# Designing a minibinder against a bacterial NIPSNAP protein

An exposed β-strand edge poses two chemical problems: its backbone needs hydrogen-bond partners, and the greasy side chains beside it need cover. This bacterial NIPSNAP domain-containing protein offered such an edge, with a partly aromatic, partly charged pocket nearby. All structures and binding outcomes here were computed, with none measured in a laboratory.

Target sequence: MGQGKGPPQELPARQRMPRMIDTNIRRSHRNIGRTLRSGCVRLHRLRAEPASAWRGVAHPRIRQQQFAHVYKLRLYHVNESKMDSLKARFGDHTDAIFRRHNMKSIGYWSPEDAPSSQNLFIYILAHPSWQEAEKNWAAFQTDPEWQKVKVESEAHGALVDYIDRYFMDPTSFSALN

Starting binder: MKFKHPYPADDDSDELNQVAAKIILTVMNKHFGGDTGILTLPTTTPGGEPFTLAFKITKEPRDDDDLA

Here is the predicted structure of the unmutated complex.
């Protein structure tokens, strides 16, 4: 392997976003404080059996003062007429495959109102660390069950047009700065 | 609609679910700027006690092979 230089882990960790550097986004966040009832978007929590499983994860995180987990937010932009098929893929297959690869689903959502309710599927995964996230996603992508499920579920066309992905690394839960 | 409630935060019985909903709504409102930054979320426990959560959030490049 050609990773003999000083910090080669930076390159394989491209998901840590080497392209965009944190600037003064704190000053640009005045509109981030909008409440859940701001009226722009209302979310509907979709059926996801992992809801009971992830509640246990939430309890330990409140008391921790260290970064025990990292999170990925994924927004799937769903092709016309494919939302029901996508929900079935996750409910019947994908979520279980995530669990065996230690990719803990926090929940699944979609907007309540059309048209976004018909073309936007949202979920968050918790990973034990940045390095484990990369390893577990790689293992997921080569999982034979996932490969079969992908081929079968997309026999009549792709379900998803494109994905917006966000890496979320929690800071201390005490008062910051 | 099989699961529908008037507001997503109050039907969630644990704190992480409430945090997730606030993060999702903030990102979807697209006021984050598309850069890496820190998102600070003043929130409350189910008992009404205030606390603040913070996340460093980075939009990742697209990766068509990163599908599920």
């Amino acid at each position: 392997m050609g990773q003999g230089k000083g910090p080669p882990q930076e390159l394989p960790a491209r998901q840590r976003m080497p392209r965009m550097i944190d600037t003064n986004i704190r000053r640009s966040h005045r509109n981030i404080g909008r409440t859940l009832r701001s009226g722009c978007v209302r979310l509907h929590r979709l059926r996801a059996e992992p809801a009971s499983a992830w509640r246990g994860v939430a309890h330990p995180r409140i008391r921790q003062q260290q970064f025990a987990h990292v999170y990925k937010l994924r927004l799937y932009h769903v092709n016309e007429s494919k939302m029901d098929s996508l929900k079935a893929r996750f409910g019947d297959h994908t979520d279980a495959i995530f669990r065996r690869h230690n990719m803990k689903s926090i929940g699944y959502w979609s907007p309540e109102d059309a048209p976004s309710s018909q073309n936007l599927f949202i979920y968050i995964l918790a990973h034990p660390s940045w390095q484990e996230a990369e390893k577990n996603w790689a293992a997921f992508q080569t999982d034979p069950e996932w490969q079969k499920v992908k081929v079968e579920s997309e026999a009549h066309g792709a379900l998803v047009d494109y994905i917006d992905r966000y890496f979320m690394d929690p800071t201390s839960f005490s008062a910051l700065n | 609609m099989k699961f529908k409630h008037p507001y997503p935060a109050d039907d969630d019985s644990d704190e992480l679910n409430q945090v997730a909903a606030k993060i999702i709504l903030t990102v979807m409102n697209k006021h984050f700027g598309g850069d890496t930054g820190i998102l600070t979320l003043p929130t409350t426990t189910p008992g009404g006690e205030p606390f603040t959560l913070a996340f460093k959030i980075t939009k990742e490049p697209r990766d068509d092979d990163d599908l599920a």

The 68-residue binder laid its helix across the target's sheet, paired its third strand with the edge, and tucked its tail into the pocket. Each variant was made from the template, the best design so far, and compared with it. Mutations always refer to the binder.

## 1. H31A and K56M

Predicted affinity after H31A and K56M fell sharply. Binder H31, in a loop, had only grazed target S28, while K56, in the third strand, had bonded backbone to backbone with target D169. Methionine can make that bond too, so the contacts did not explain why no reliable pose emerged.

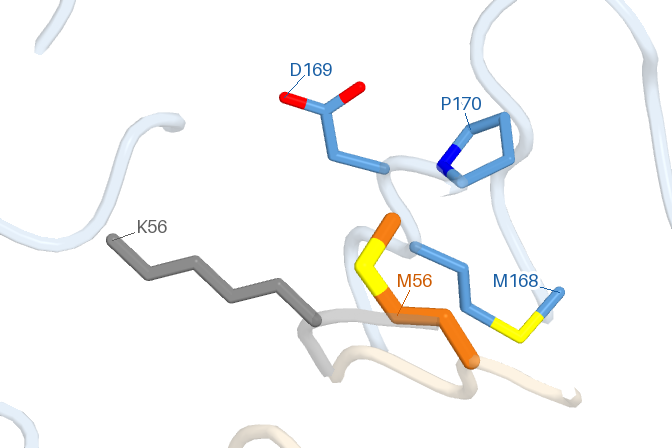
K56M overlaid on the earlier pose near target M168, D169 and P170, with the old side chain gray, the new orange and target residues blue. Each close-up shows one of several predicted models, with close polar atoms joined by dashes; the text goes by what most predictions agree on, which may be fewer bonds.

## 2. N17D and I24V

With N17D and I24V, the variant was expected to fall behind the template, and it could not be placed confidently. In the helix, N17 had brushed target R45 and W109, while I24 had nestled against target L43, W109 and I122. Valine, a carbon smaller, may have underfilled that patch.

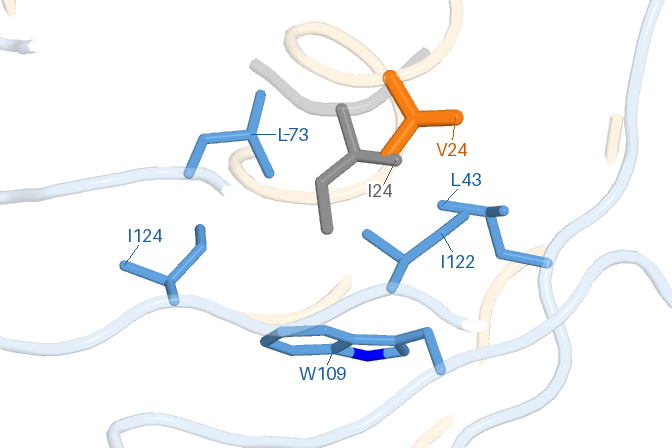
I24V overlaid on the earlier pose near target L43, W109 and I122.

## 3. L16Q and L67A

The binder was changed by L16Q and L67A, with no net effect on modelled binding. The helix lost its contact with target W54. In the tail, alanine still touched target Y76 and V160, and its backbone bonded to target K150 instead of Q141, suggesting that leucine's bulk was dispensable there.

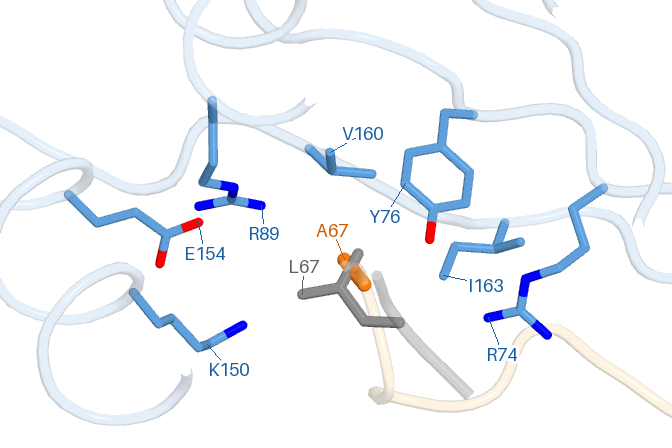
L67A beside target Y76, K150 and V160.

## 4. Q18E and T36S

Carrying Q18E and T36S, the binder was predicted to bind about as strongly. Helix position 18 gained a contact with target V41, and loop position 36 grazed target L11 instead of M17. Both seemed peripheral, and the starting design remained the template.

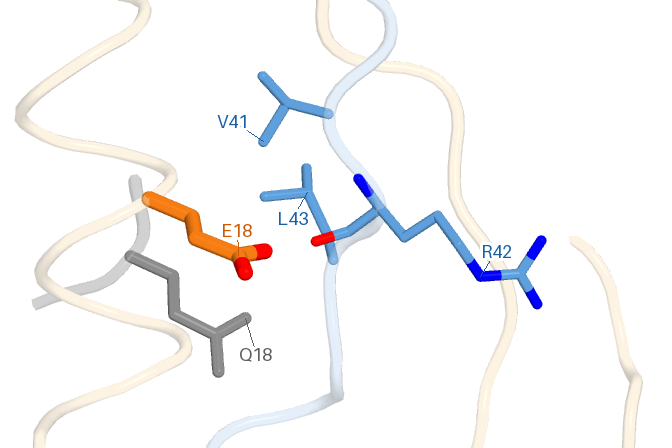
Q18E near target V41, R42 and L43, with the old binder overlaid on the new pose.

## 5. P6L and T26A

Predicted affinity after P6L and T26A improved. Loop residue P6 had made no lasting contact. In a new pose, leucine lay against target K87, Y108, W109 and F121 and bonded to the Y108 backbone. Unlike proline, leucine has an amide hydrogen to donate, which plausibly helped. Helix position 26 merely lost a glancing contact with target I32. This variant became the template.

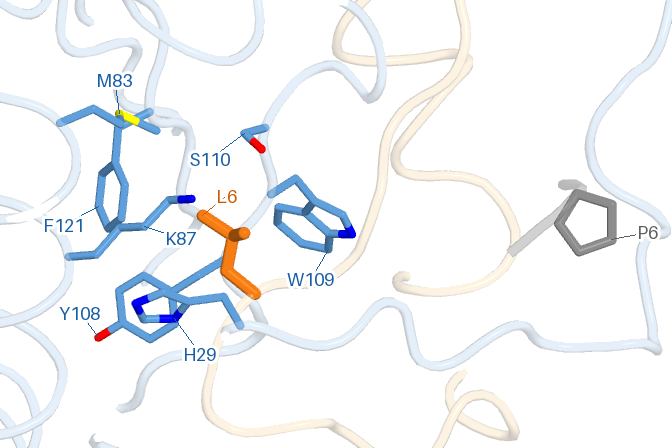
P6L among target K87, Y108, W109 and F121, with the old binder overlaid on the new pose.

## 6. I24L, K56R and L67K

The combination of I24L, K56R and L67K was expected to trail the template. Position 24 exchanged target W109 for L73, and R56 added a salt bridge to target D169. K67 gave up leucine's packing against target Y76, K150 and V160, touching I163 instead. Lost nonpolar contacts may have outweighed the new ion pair.

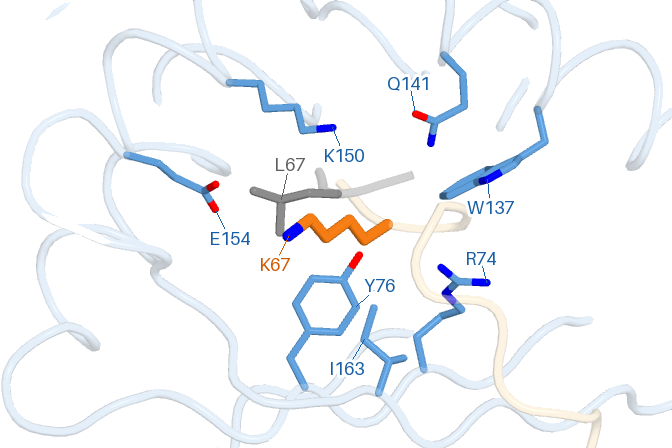
L67K near target Y76, Q141, K150 and I163.

## 7. F55K and E60M

F55K and E60M brought a severe impairment of modelled binding, leaving no credible pose. Strand residue F55 had covered target Y71, M168 and P170, and E60, just beyond the strand, had formed a salt bridge with target R165. Putting charge on a greasy patch and removing it from an ion pair could each have been costly.

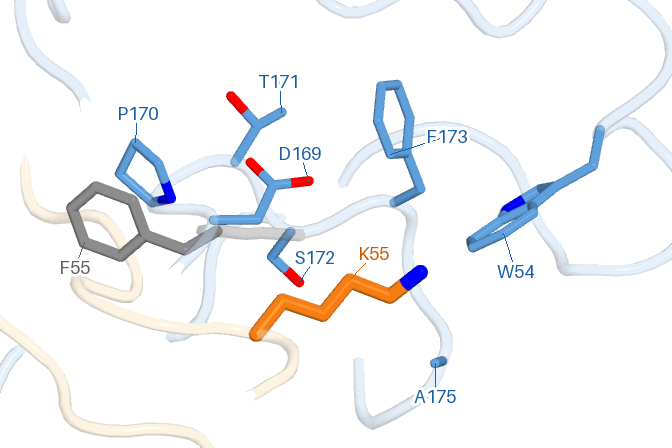
F55K overlaid on the earlier pose near target D169, P170 and T171.

## 8. H5V, P46K and A54S

With H5V, P46K and A54S, the binder was predicted to bind more strongly. Position 5, in the first strand, still touched target W109, and loop position 46 stayed off the interface. S54 kept alanine's backbone pairing with target T171 and added a side-chain hydrogen bond to it, possibly securing the strand's end. Binder Y7, D12 and S13 also gained contacts. All three mutations were carried forward.

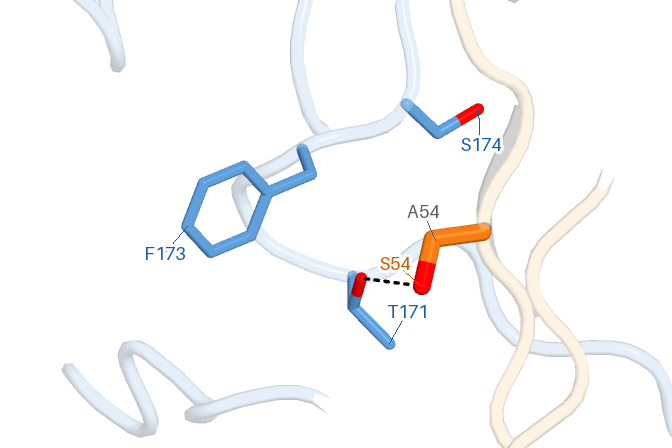
A54S beside target T171 and F173, with the old binder overlaid on the new pose.

## 9. V27M and G37V

Computed affinity after V27M and G37V dropped steeply. Helix residue V27 had fitted against target L73, L75 and Y166, but methionine lost L75. Position 37, in the second strand, made no steady contact either way. The longer methionine may have displaced the helix, as the pose shifted and binder D12 lost its salt bridge to target K104.

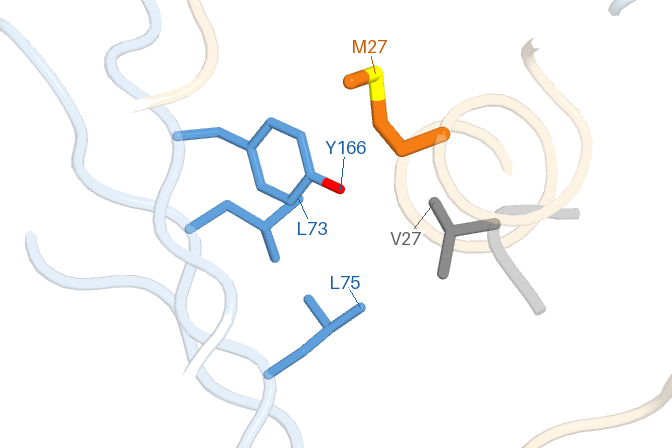
V27M against target L73, L75 and Y166.

## 10. L41E and L67Y

The L41E and L67Y variant was expected to rank below the template. Position 41, in the second strand, stayed clear of the target. Tyrosine extended leucine's reach, hydrogen-bonding to target R89 and E154 and touching W146. However, binder D12 and S13 lost their hold on target K104 and I106, so the local gain may have cost fit elsewhere.

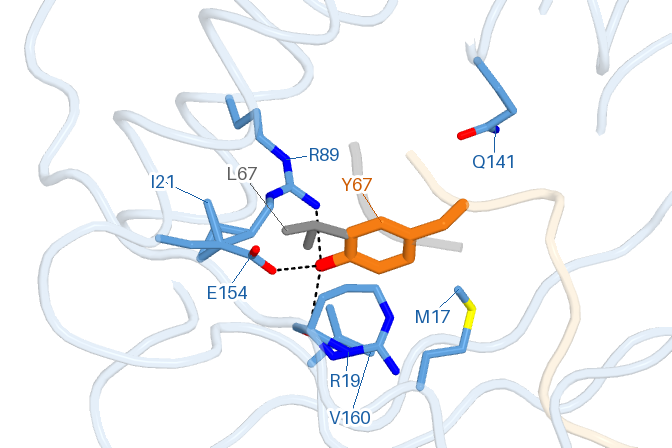
L67Y near target R89, Q141, E154 and V160.

## 11. Y7D and L67Y

Y7D and L67Y together impaired modelled binding. Loop residue Y7 had bonded to the backbone of target K87 and G91 and leaned on Y108, which aspartate only skimmed. Y67 again reached target R89 and E154, and binder S13 again left target I106. The repetition cast suspicion on Y67, though it was never tried alone.

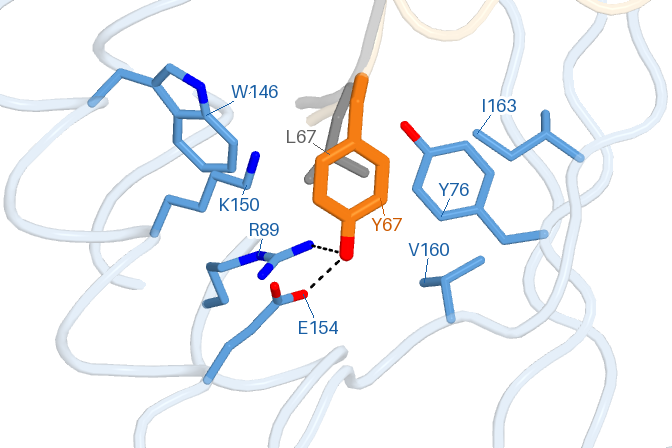
L67Y among target R89, W146 and E154, with the old binder overlaid on the new pose.

## 12. L39D, D63Y and A68V

Given L39D, D63Y and A68V, the binder was predicted to bind far less strongly. Terminal A68 had sat against target F98, W137 and F140, its backbone bonded to target Y76, R89 and T94. Valine, perhaps too bulky, lost all of this in a different pose. Tail residue Y63 gained contacts around target K72 and W130, while strand position 39 remained outside the interface.

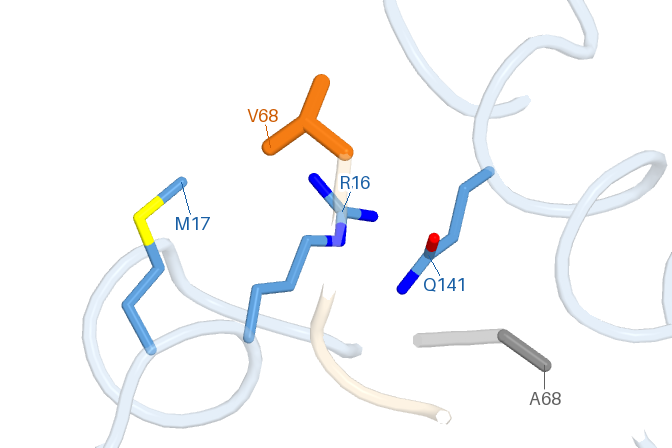
A68V near target R16, M17 and Q141, with the old binder overlaid on the new pose.

## 13. L39S, L53M and I57Q

Predicted affinity after L39S, L53M and I57Q was greatly reduced, and no dependable pose was found. Of these strand residues, only I57 had steadily touched the target, at Y166. Polar glutamine may have suited that ring poorly, or the other mutations may have disturbed the binder's fold.

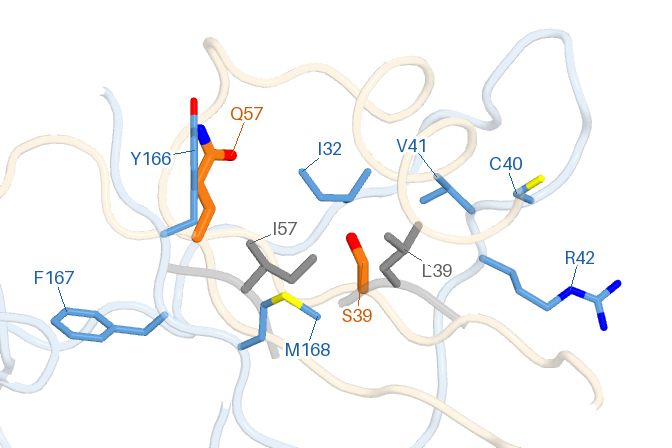
I57Q and L39S overlaid on the earlier pose near target V41, Y166 and M168.

## 14. L16M and D63E

With L16M and D63E, the variant was expected to land far behind the template. Helix residue L16 now rested on target Y71 and I106, and methionine held neither. Position 63 made only glancing contacts before and after. L16Q had been tolerated in variant 3, so leucine may have mattered only once the pose changed.

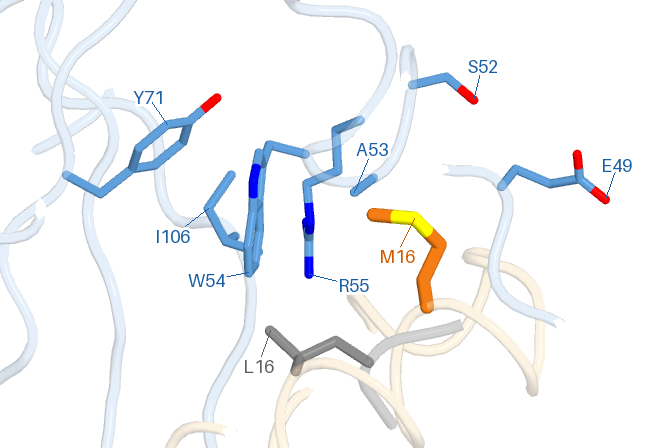
L16M near target W54, Y71 and I106.

## 15. Y7G and G37V

The binder was changed by Y7G and G37V, and modelled binding was enhanced. Glycine surrendered tyrosine's hydrogen bonds to target K87 and G91, but binder D10 gained backbone pairing with target I106 and contact with K104. A more flexible loop may have allowed this. V37 again made no steady contact, and its presence here suggested that V27M had been the problem in variant 9. Both mutations were kept.

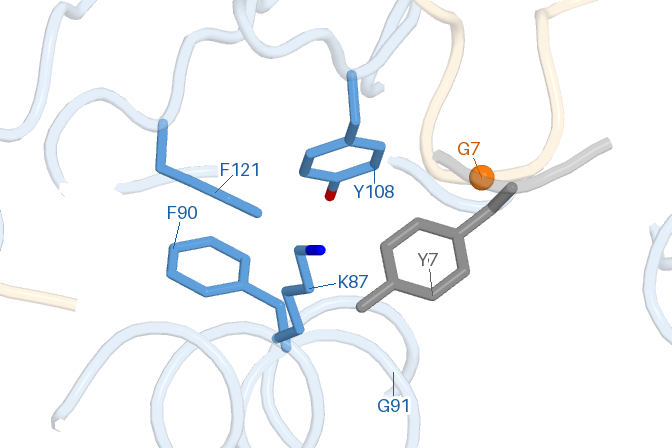
Y7G near target K87, G91 and Y108.

## What this target wants

Variant 15 was the best design, predicted to bind far better than the start, with a confidently modelled interface. It carried H5V, P6L, Y7G, T26A, G37V, P46K and A54S.

Final binder: MKFKVLGPADDDSDELNQVAAKIILAVMNKHFGGDTVILTLPTTTKGGEPFTLSFKITKEPRDDDDLA

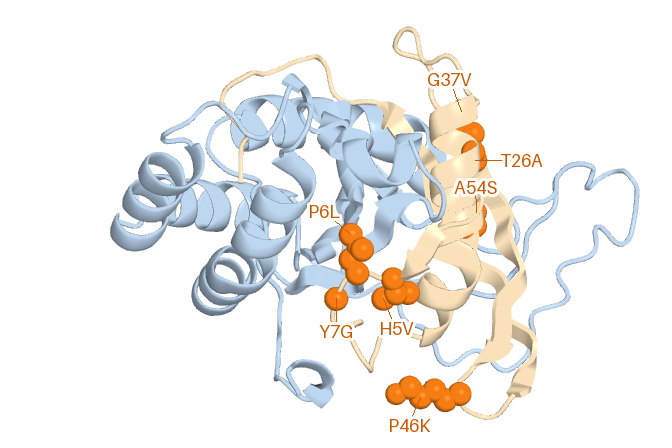
The final complex, with the target pale blue, the binder pale orange and mutated side chains as orange spheres.

The predictions favored backbone pairing in two places: binder residues 54 to 60 along target R165 to T171, and the binder's N-terminal segment along target I106 to E112. The latter did best with leucine at 6 and glycine at 7. Along the third strand, they favored a small hydroxyl at 54, nonpolar F55 and I57 over target Y71, Y166 and M168, and acidic E60 beside target R165.

In the helix, they favored the branched nonpolar residues L16, I24 and V27. In the tail, they favored acidic D66 against target K72, R74 and R165, a modest nonpolar residue at 67, and a small terminal alanine in the aromatic pocket.

The changes to avoid appeared to be charged or polar residues at 55 and 57, reshaped helix contacts, lysine or tyrosine at 67, and extra bulk at 68. Because mutations always came in groups, each of these preferences remained an inference.